# Reshaping a minibinder against a Ner DNA-binding domain

The target is a Ner winged helix-turn-helix DNA-binding domain-containing protein from Syntrophaceae, possibly just one domain of it: MTPGQIKGALSDNGYTQKSLAREIRRSENSVSRTIHRQMVSDYVMRAIAERIGKPPQEVFPEYYLQPPKRSTSKVIKSRKGVPR

The starting binder has 94 residues: PSKKELRKMSEAELQREIDRHARVVQRIKRKKEAVQRGGASPAEIRAVIEEGIAEAQAIDNVASVAKERGYSRLQRQLNRLLDIVEAILDELPQ

The two are predicted to dock like this:
């Protein structure tokens, strides 16, 4: 999804970047930078996807559709994402 | 300091605040590394998480003031510190 699509979907679900940041106890800057692909955080990306009602693979495909041959699968596993 | 107090600071004073935050971030990083070596209680882990959450918010306040004033070099430093804190929080059990 584009940053504009993500912001629109969050707004449709009753979230501003500020209210989402407050709910997940992260900085608003971190939420904004994650939406704009300026920062990579599995926790923040999953939190956004959950509030939109979509899997993180749909919202941030570039970070979650990689082949599982390195620490990427360990990162997903350690963040209680899809099991390996 | 509060955003009101930060807005009264010169660029040089804001740079000193950034340098102080860099030292705080390094202290939190050393605590995270100690937790990762093992033996930390759940309470000790939570304390490091709370330090990281509070520090990220404090850095964000300084970043907001630097952005209002167009201090791009300070903004870049603050974003690097924020990235380190967010990585610490992502690596700790929550």
């Amino acid at each position: 999804m584009t940053p504009g699509q993500i912001k629109g979907a969050l707004s449709d679900n009753g979230y501003t970047q500020k209210s989402l940041a407050r709910e997940i106890r992260r900085s608003e800057n971190s939420v904004s930078r994650t939406i704009h692909r300026q920062m990579v955080s599995d926790y923040v990306m999953r939190a956004i996807a959950e509030r939109i009602g979509k899997p993180p693979q749909e919202v941030f495909p570039e970070y979650y559709l990689q082949p599982p041959k390195r620490s990427t699968s360990k990162v997903i596993k350690s963040r209680k994402g899809v099991p390996r | 300091p509060s955003k009101k107090e930060l807005r009264k600071m010169s660029e040089a004073e804001l740079q000193r605040e950034i340098d102080r935050h860099a030292r705080v971030v390094q202290r939190i990083k050393r605590k995270k590394e100690a937790v990762q070596r093992g033996g930390a209680s759940p309470a000790e882990i939570r304390a490091v998480i709370e330090e990281g959450i509070a520090e990220a918010q404090a850095i964000d306040n300084v970043a907001s003031v630097a952005k209002e004033r167009g201090y791009s070099r300070l903004q870049r430093q603050l974003n690097r510190l924020l990235d380190i804190v967010e990585a610490i929080l992502d690596e700790l059990p929550q």

The target site runs from a loop bearing Arg25, Arg26 and Ser27, through a helix with Glu28, Asn29, Ser30 and Arg33, to Met39, Val40, Ser41 and Asp42. The binder faces it with helices 3 and 4. All structures and binding outcomes here are computational predictions, and none has been measured.

Each candidate carries replacements in the binder and is compared with the parent sequence, the best design so far.

## Glu50→Leu, Ile53→Val, Ala63→Glu

Problem: What do Glu50→Leu, Ile53→Val and Ala63→Glu do in helix 3?

Solution: The candidate ranks far worse, with no reliable binding arrangement predicted. In the parent sequence, Glu50 forms a salt bridge with target Arg25, Ile53 rests against that arginine, and Ala63 grazes target Asn29. Losing the charge and shortening its neighbor plausibly loosens the hold on Arg25.

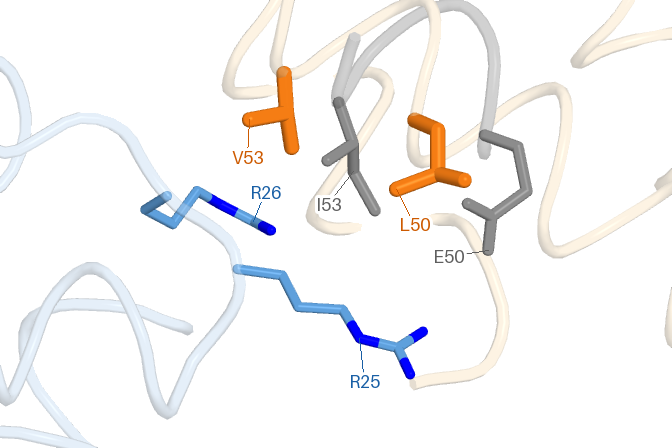
Ile53→Val and Glu50→Leu near target Arg25 and Arg26, with old side chains gray, new ones orange and target residues blue. In every panel, a dashed line is a polar contact in that particular model; only those that persist from model to model count as bonds in the text.

## Leu82→Gln

Problem: How does Leu82→Gln fare in helix 4?

Solution: It ranks about the same and is not kept. Leucine lies against target Ser27 and Asn29, while glutamine hydrogen-bonds to both and to Ser30 and Arg33. The new bonds may only repay the cost of stripping water from an amide.

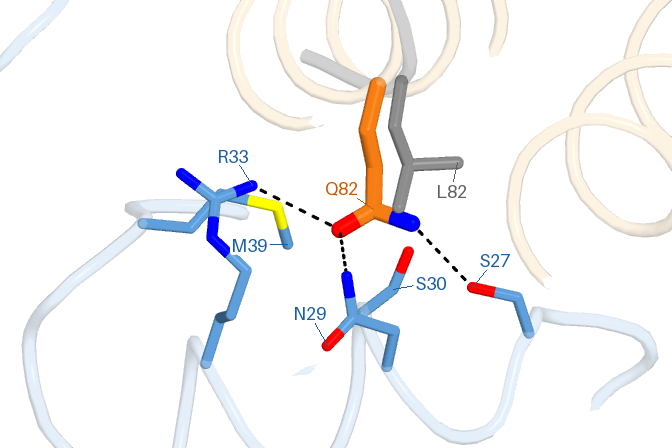
Leu82→Gln beside target Ser27, Asn29, Ser30 and Arg33.

## Ala56→Ile, Leu82→Ile, Leu89→Gly

Problem: What follows from Ala56→Ile in helix 3 with Leu82→Ile and Leu89→Gly in helix 4?

Solution: The result ranks far worse, and its placement is uncertain. Originally, Ala56 skims target Ser27, Leu82 meets Ser27 and Asn29, and Leu89 leans on Arg26. Branched isoleucines may crowd this polar patch, while glycine removes a side chain and tends to destabilize helices.

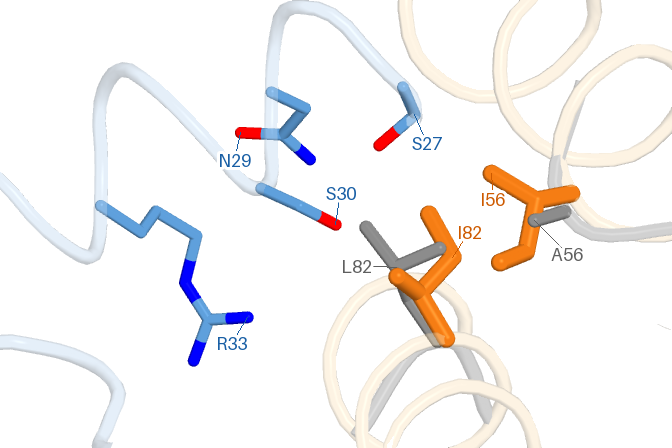
Leu82→Ile and Ala56→Ile, overlaid on the earlier pose, near target Ser27, Asn29, Ser30 and Arg33.

## Asp60→Asn, Asn79→Trp

Problem: How does the binder respond to Asp60→Asn in helix 3 and Asn79→Trp in helix 4?

Solution: It ranks far worse and yields no dependable complex. In the parent sequence, Asp60 touches target Ser27, while Asn79 hydrogen-bonds to target Asn29 and lies against Arg33. Bulky tryptophan may not fit there, though the two effects cannot be separated.

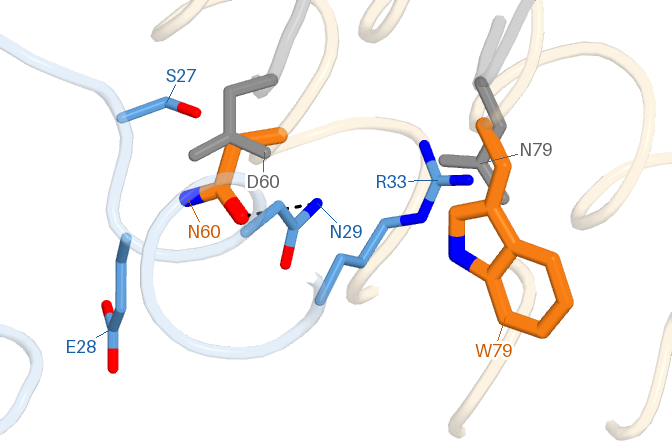
Asp60→Asn and Asn79→Trp near target Ser27, Glu28, Asn29 and Arg33.

## Ile53→Val, Glu86→Arg

Problem: What happens when Ile53→Val in helix 3 accompanies Glu86→Arg in helix 4?

Solution: This pair ranks far worse, with no trustworthy docking position. Glu86 ordinarily forms a salt bridge with target Arg26 and a hydrogen bond with Ser30. Arginine would bring like charges together, and valine offers less surface to target Arg25.

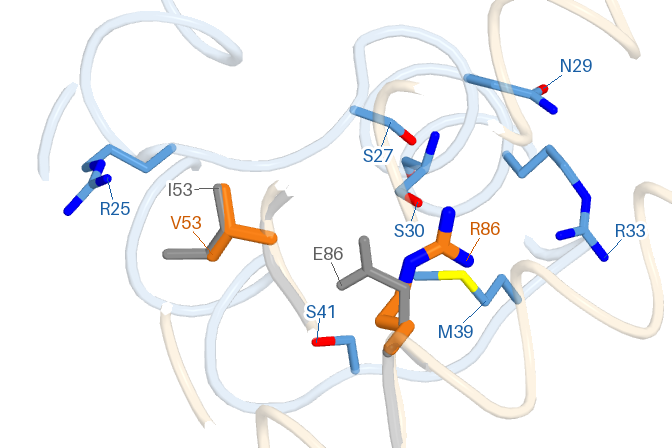
Glu86→Arg and Ile53→Val, overlaid on the earlier pose, near target Arg25, Ser30 and Met39.

## Asp83→Thr

Problem: What is the effect of Asp83→Thr in helix 4?

Solution: The ranking is essentially unchanged, so the parent sequence stays. A salt bridge to target Arg33 becomes a hydrogen bond, and threonine also meets target Met39. The binder's Asn79 backbone gains a bond to Arg33, and these additions appear to offset the lost charge.

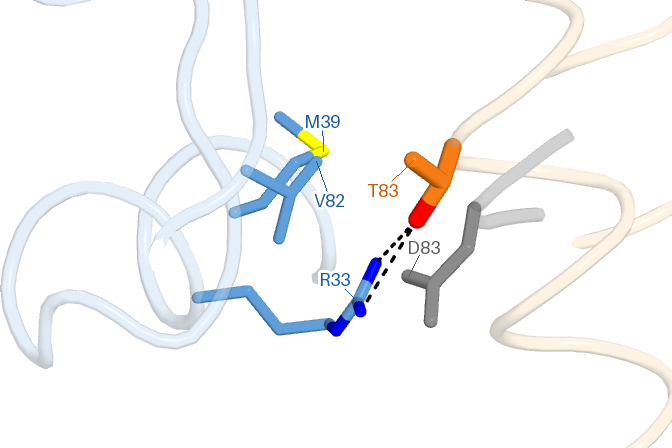
Asp83→Thr beside target Arg33 and Met39.

## Ala63→Gln, Leu89→Ile, Asp90→Glu

Problem: Where does Ala63→Gln in helix 3, with Leu89→Ile and Asp90→Glu in helix 4, leave the design?

Solution: It ranks worse. Gln63 reaches target Asn29, whose hydrogen bond passes from binder Asn79 to Asp60. Ile89 scarcely meets target Arg26. Glu90 keeps the bond to target Ser41 and adds backbone bonds to Asp42 and Tyr43, but gives up the Arg26 salt bridge and approaches the negative Asp42 side chain. That repulsion and the looser hold on Arg26 probably outweigh the gains.

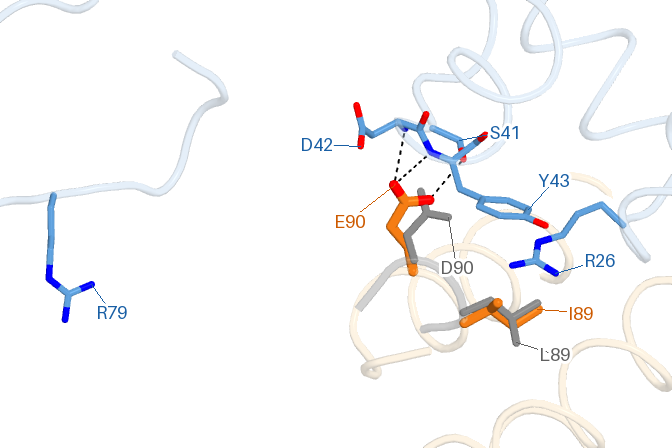
Asp90→Glu and Leu89→Ile near target Arg26, Ser41, Asp42 and Tyr43.

## Ala56→Asp, Leu82→Gln, Asp83→Thr

Problem: What comes of Ala56→Asp in helix 3 together with Leu82→Gln and Asp83→Thr in helix 4?

Solution: The candidate ranks far better, and all three replacements enter the parent sequence. Where alanine hardly reached target Ser27, Asp56 hydrogen-bonds to its backbone and side chain, and to Ser30. Gln82 bonds to target Ser27 and Asn29, Thr83 bonds to Arg33, and binder Glu86 switches from Ser30 to Ser41.

Aspartate suits the start of a target helix, where backbone NH groups and serine hydroxyls can donate hydrogen bonds. Since the other replacements are neutral individually, Asp56 is the likely driver, though it may need their support.

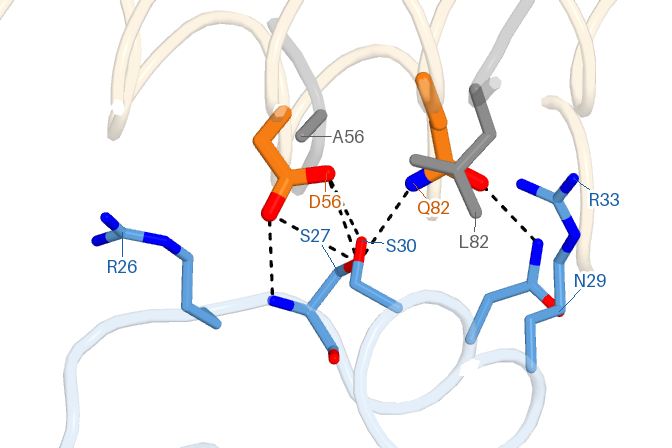
Leu82→Gln and Ala56→Asp around target Ser27, Asn29 and Ser30.

## Asp56→Asn, Gln82→Leu

Problem: How do Asp56→Asn in helix 3 and Gln82→Leu in helix 4 compare?

Solution: Together they rank far worse. Asn56 only brushes target Arg26, Ser27 and Ser30, and Leu82 touches Asn29 without bonding. Both positions lose their hydrogen bonds to the target, suggesting that an amide of similar size cannot stand in for the carboxylate, at least alongside leucine.

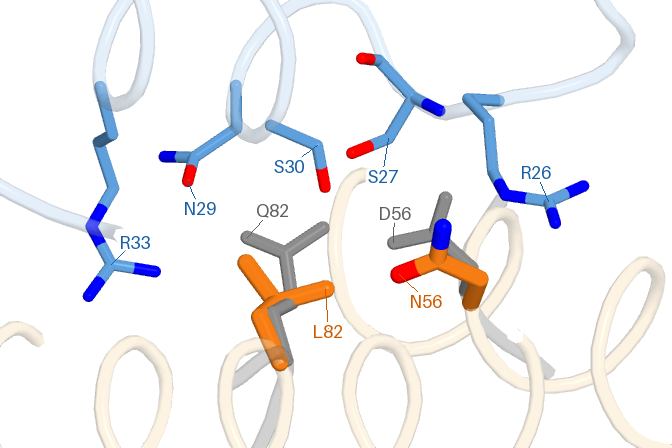
Asp56→Asn and Gln82→Leu around target Arg26, Ser27, Asn29 and Ser30.

## Asp60→Gln

Problem: What does Asp60→Gln do in helix 3?

Solution: It ranks worse. Aspartate touches target Ser27 and sits near the like-charged Glu28. Glutamine removes that repulsion and hydrogen-bonds to Ser27 and the backbone of Glu28 and Asn29. These apparently favorable contacts do not explain the decline.

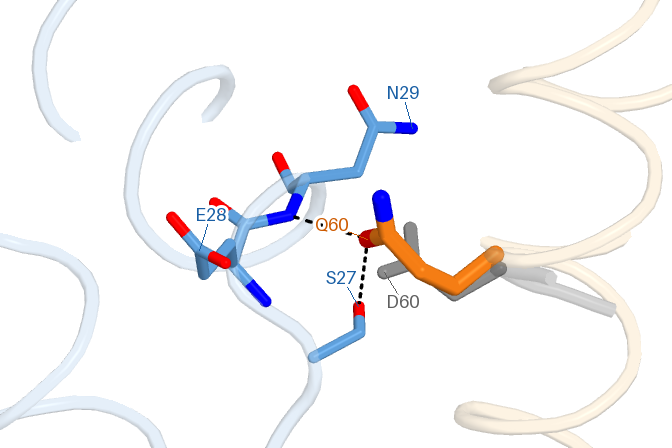
Asp60→Gln beside target Ser27, Glu28 and Asn29.

## Glu91→Val

Problem: How does Glu91→Val in helix 4 affect the ranking?

Solution: The candidate comes out about level and is set aside. Glutamate has no lasting target contact, and valine merely grazes target Lys80, so the position seems peripheral.

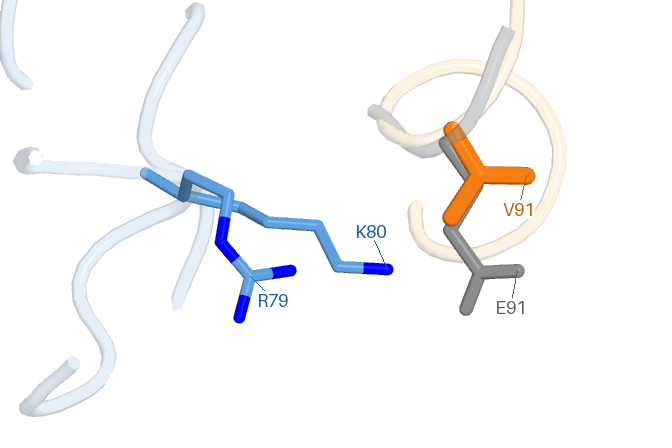
Glu91→Val near target Arg79 and Lys80.

## Glu50→Asp, Asp60→Met, Leu89→Ile

Problem: What results from Glu50→Asp and Asp60→Met in helix 3 plus Leu89→Ile in helix 4?

Solution: The design ranks far worse. The shorter Asp50 loses the salt bridge to target Arg25, Met60 meets Asn29 instead of Ser27, and Ile89 still touches Arg26. The binder shifts, and its Asp56 loses bonds to target Ser30 and the Ser27 backbone. New contacts elsewhere apparently fail to compensate.

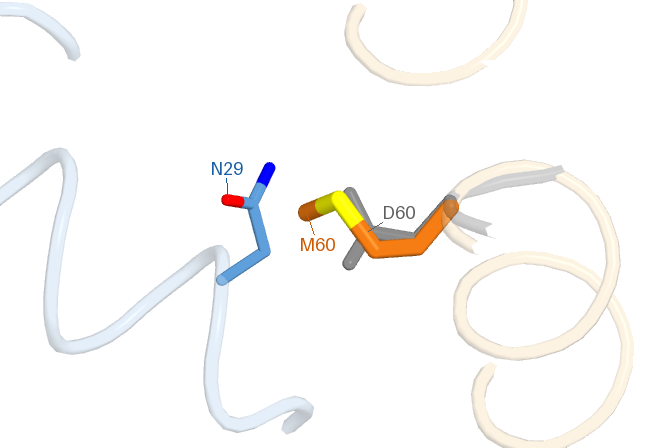
Asp60→Met beside target Asn29, with the old binder overlaid on the new pose.

## Gln57→Tyr

Problem: What does Gln57→Tyr change in helix 3?

Solution: This candidate ranks better and becomes the parent sequence. Glutamine only skims target Ser27, whereas tyrosine lies along Arg25, Arg26 and Ser27 and hydrogen-bonds to the Arg26 backbone. A broad ring with a hydroxyl seems well matched to this loop, offering both surface and a polar partner.

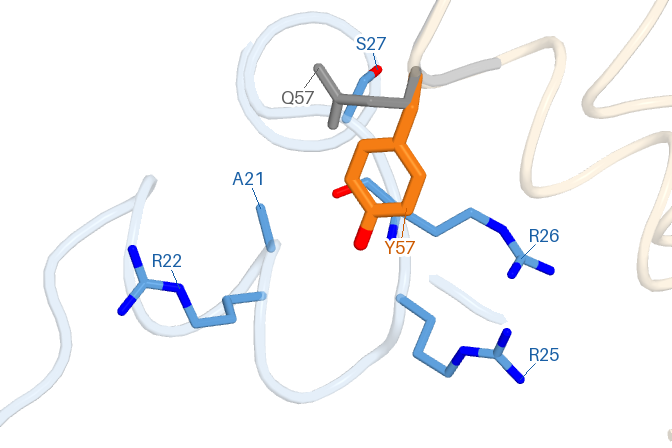
Gln57→Tyr beside target Arg25, Arg26 and Ser27.

## Ala63→Ile, Glu86→Met

Problem: How does the pairing of Ala63→Ile in helix 3 and Glu86→Met in helix 4 perform?

Solution: The pair ranks better, and both are carried forward. Ile63 reaches target Asn29, where alanine has no stable contact. Met86 surrenders the salt bridge to target Arg26 and the bond to Ser41, but nestles against Arg26, Ser30 and Met39. Nonpolar contact may be worth more here than the lost polar bonds, though neither replacement is tested alone.

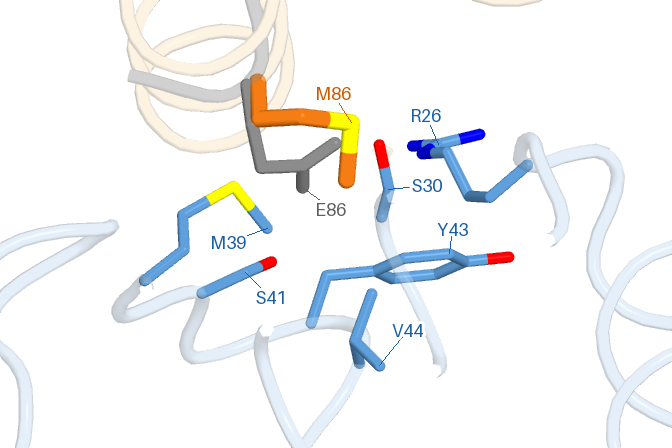
Glu86→Met among target Arg26, Ser30, Met39 and Ser41.

## Asp90→Arg, Pro93→Leu

Problem: What do Asp90→Arg in helix 4 and Pro93→Leu in the following loop produce?

Solution: They give a candidate that ranks worse. Asp90 hydrogen-bonds to target Ser41 and the Asp42 backbone, while Arg90 bonds only to the Val40 backbone. Leu93 adds just a glancing touch on target Arg26, and binder Thr83 loses contact with Met39. A long, positive side chain probably fits poorly where the short acid sat.

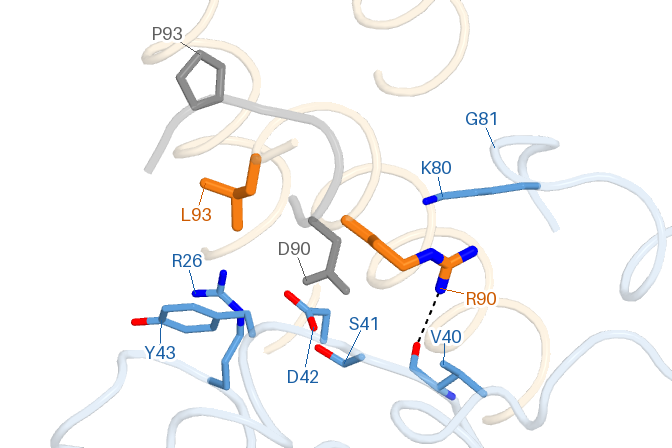
Asp90→Arg and Pro93→Leu near target Arg26, Val40, Ser41 and Asp42.

## Tyr57→Gln, Thr83→Asp, Met86→Glu

Problem: What happens when Tyr57→Gln, Thr83→Asp and Met86→Glu restore three starting residues?

Solution: The combination ranks far worse. Salt bridges to target Arg33 and Arg26 return, but Gln57 leaves the target loop uncovered and binder Asp56 loses its bond to Ser30. The charge pairs seem to be worth less than the contacts they cost.

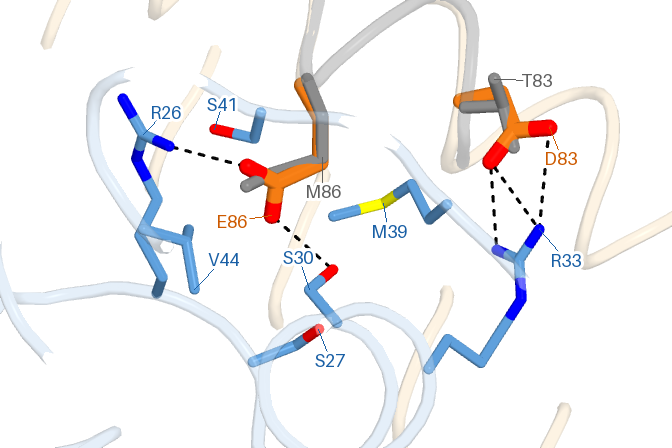
Met86→Glu and Thr83→Asp near target Arg26, Ser30, Arg33 and Met39.

## Glu50→Thr, Met86→Phe, Leu92→Lys

Problem: How do Glu50→Thr in helix 3, Met86→Phe in helix 4 and Leu92→Lys in the terminal loop fare?

Solution: This candidate ranks worse. Thr50 loses the salt bridge to target Arg25. Phe86 keeps methionine's contacts and adds target Val44, but binder Asp56 no longer bonds to Ser30. Position 92 stays clear of the target. Either lost interaction could account for the decline.

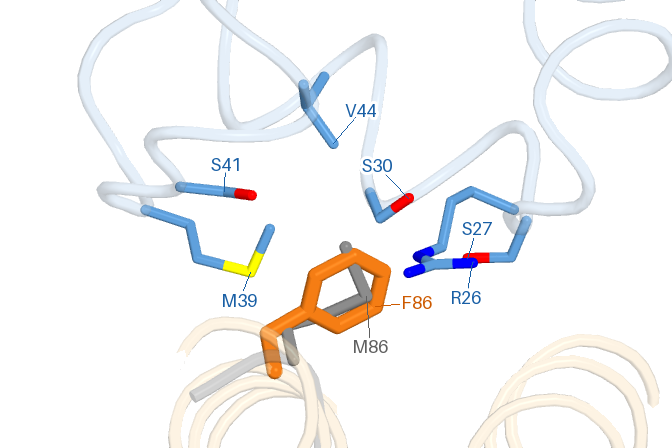
Met86→Phe among target Arg26, Ser30, Met39 and Val44.

## Asp56→Arg, Asp60→Val

Problem: What is the outcome of Asp56→Arg and Asp60→Val in helix 3?

Solution: The design ranks far worse, and no convincing complex emerges. Both aspartates normally touch target Ser27, with Asp56 bonding to it and Ser30. Arginine cannot accept those hydrogen bonds and brings positive charge toward an arginine-rich loop, a likely cause, although valine may contribute.

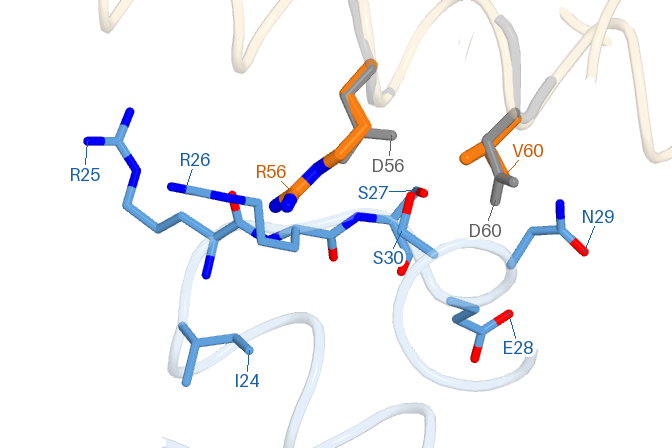
Asp56→Arg and Asp60→Val, overlaid on the earlier pose, near target Arg26, Ser27, Glu28 and Ser30.

## The resulting design

The best design carries Ala56→Asp, Gln57→Tyr, Ala63→Ile, Leu82→Gln, Asp83→Thr and Glu86→Met. It ranks far better than the start and has a confidently predicted interface.

Its sequence is: PSKKELRKMSEAELQREIDRHARVVQRIKRKKEAVQRGGASPAEIRAVIEEGIAEDYAIDNVISVAKERGYSRLQRQLNRLQTIVMAILDELPQ

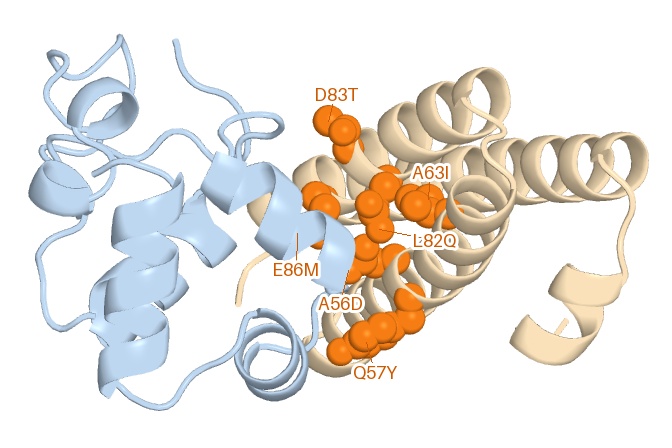
The final complex, with the target pale blue, the binder pale orange and side chains that differ from the start as orange spheres.

## What this target wants from a binder

The predictions favor a polar center, with binder Asp56 accepting hydrogen bonds from target Ser27 and Ser30, and Gln82 bonding to Ser27 and Asn29. Around it, they favor an aromatic tyrosine at binder position 57 along the arginine loop and, as a pair, nonpolar Ile63 against target Asn29 and Met86 against Arg26 and Met39.

At the edges, the preferred designs keep the long acid Glu50 and nonpolar Ile53 on target Arg25, Leu89 on Arg26, and the short acid Asp90 at Ser41. Small polar Asn79 and Thr83 engage target Arg33, although aspartate at 83 does about as well in the starting design. Binder Asp60 is best retained, for reasons the contacts leave unclear.

The predictions disfavor candidates with arginine at binder positions 56, 86 or 90, tryptophan at 79, or glycine at 89, and those that break the Arg25 salt bridge, though all these changes come with others. Extra hydrogen bonds or salt bridges do not guarantee stronger predicted binding, and any change that disturbs the Asp56 bonds deserves caution.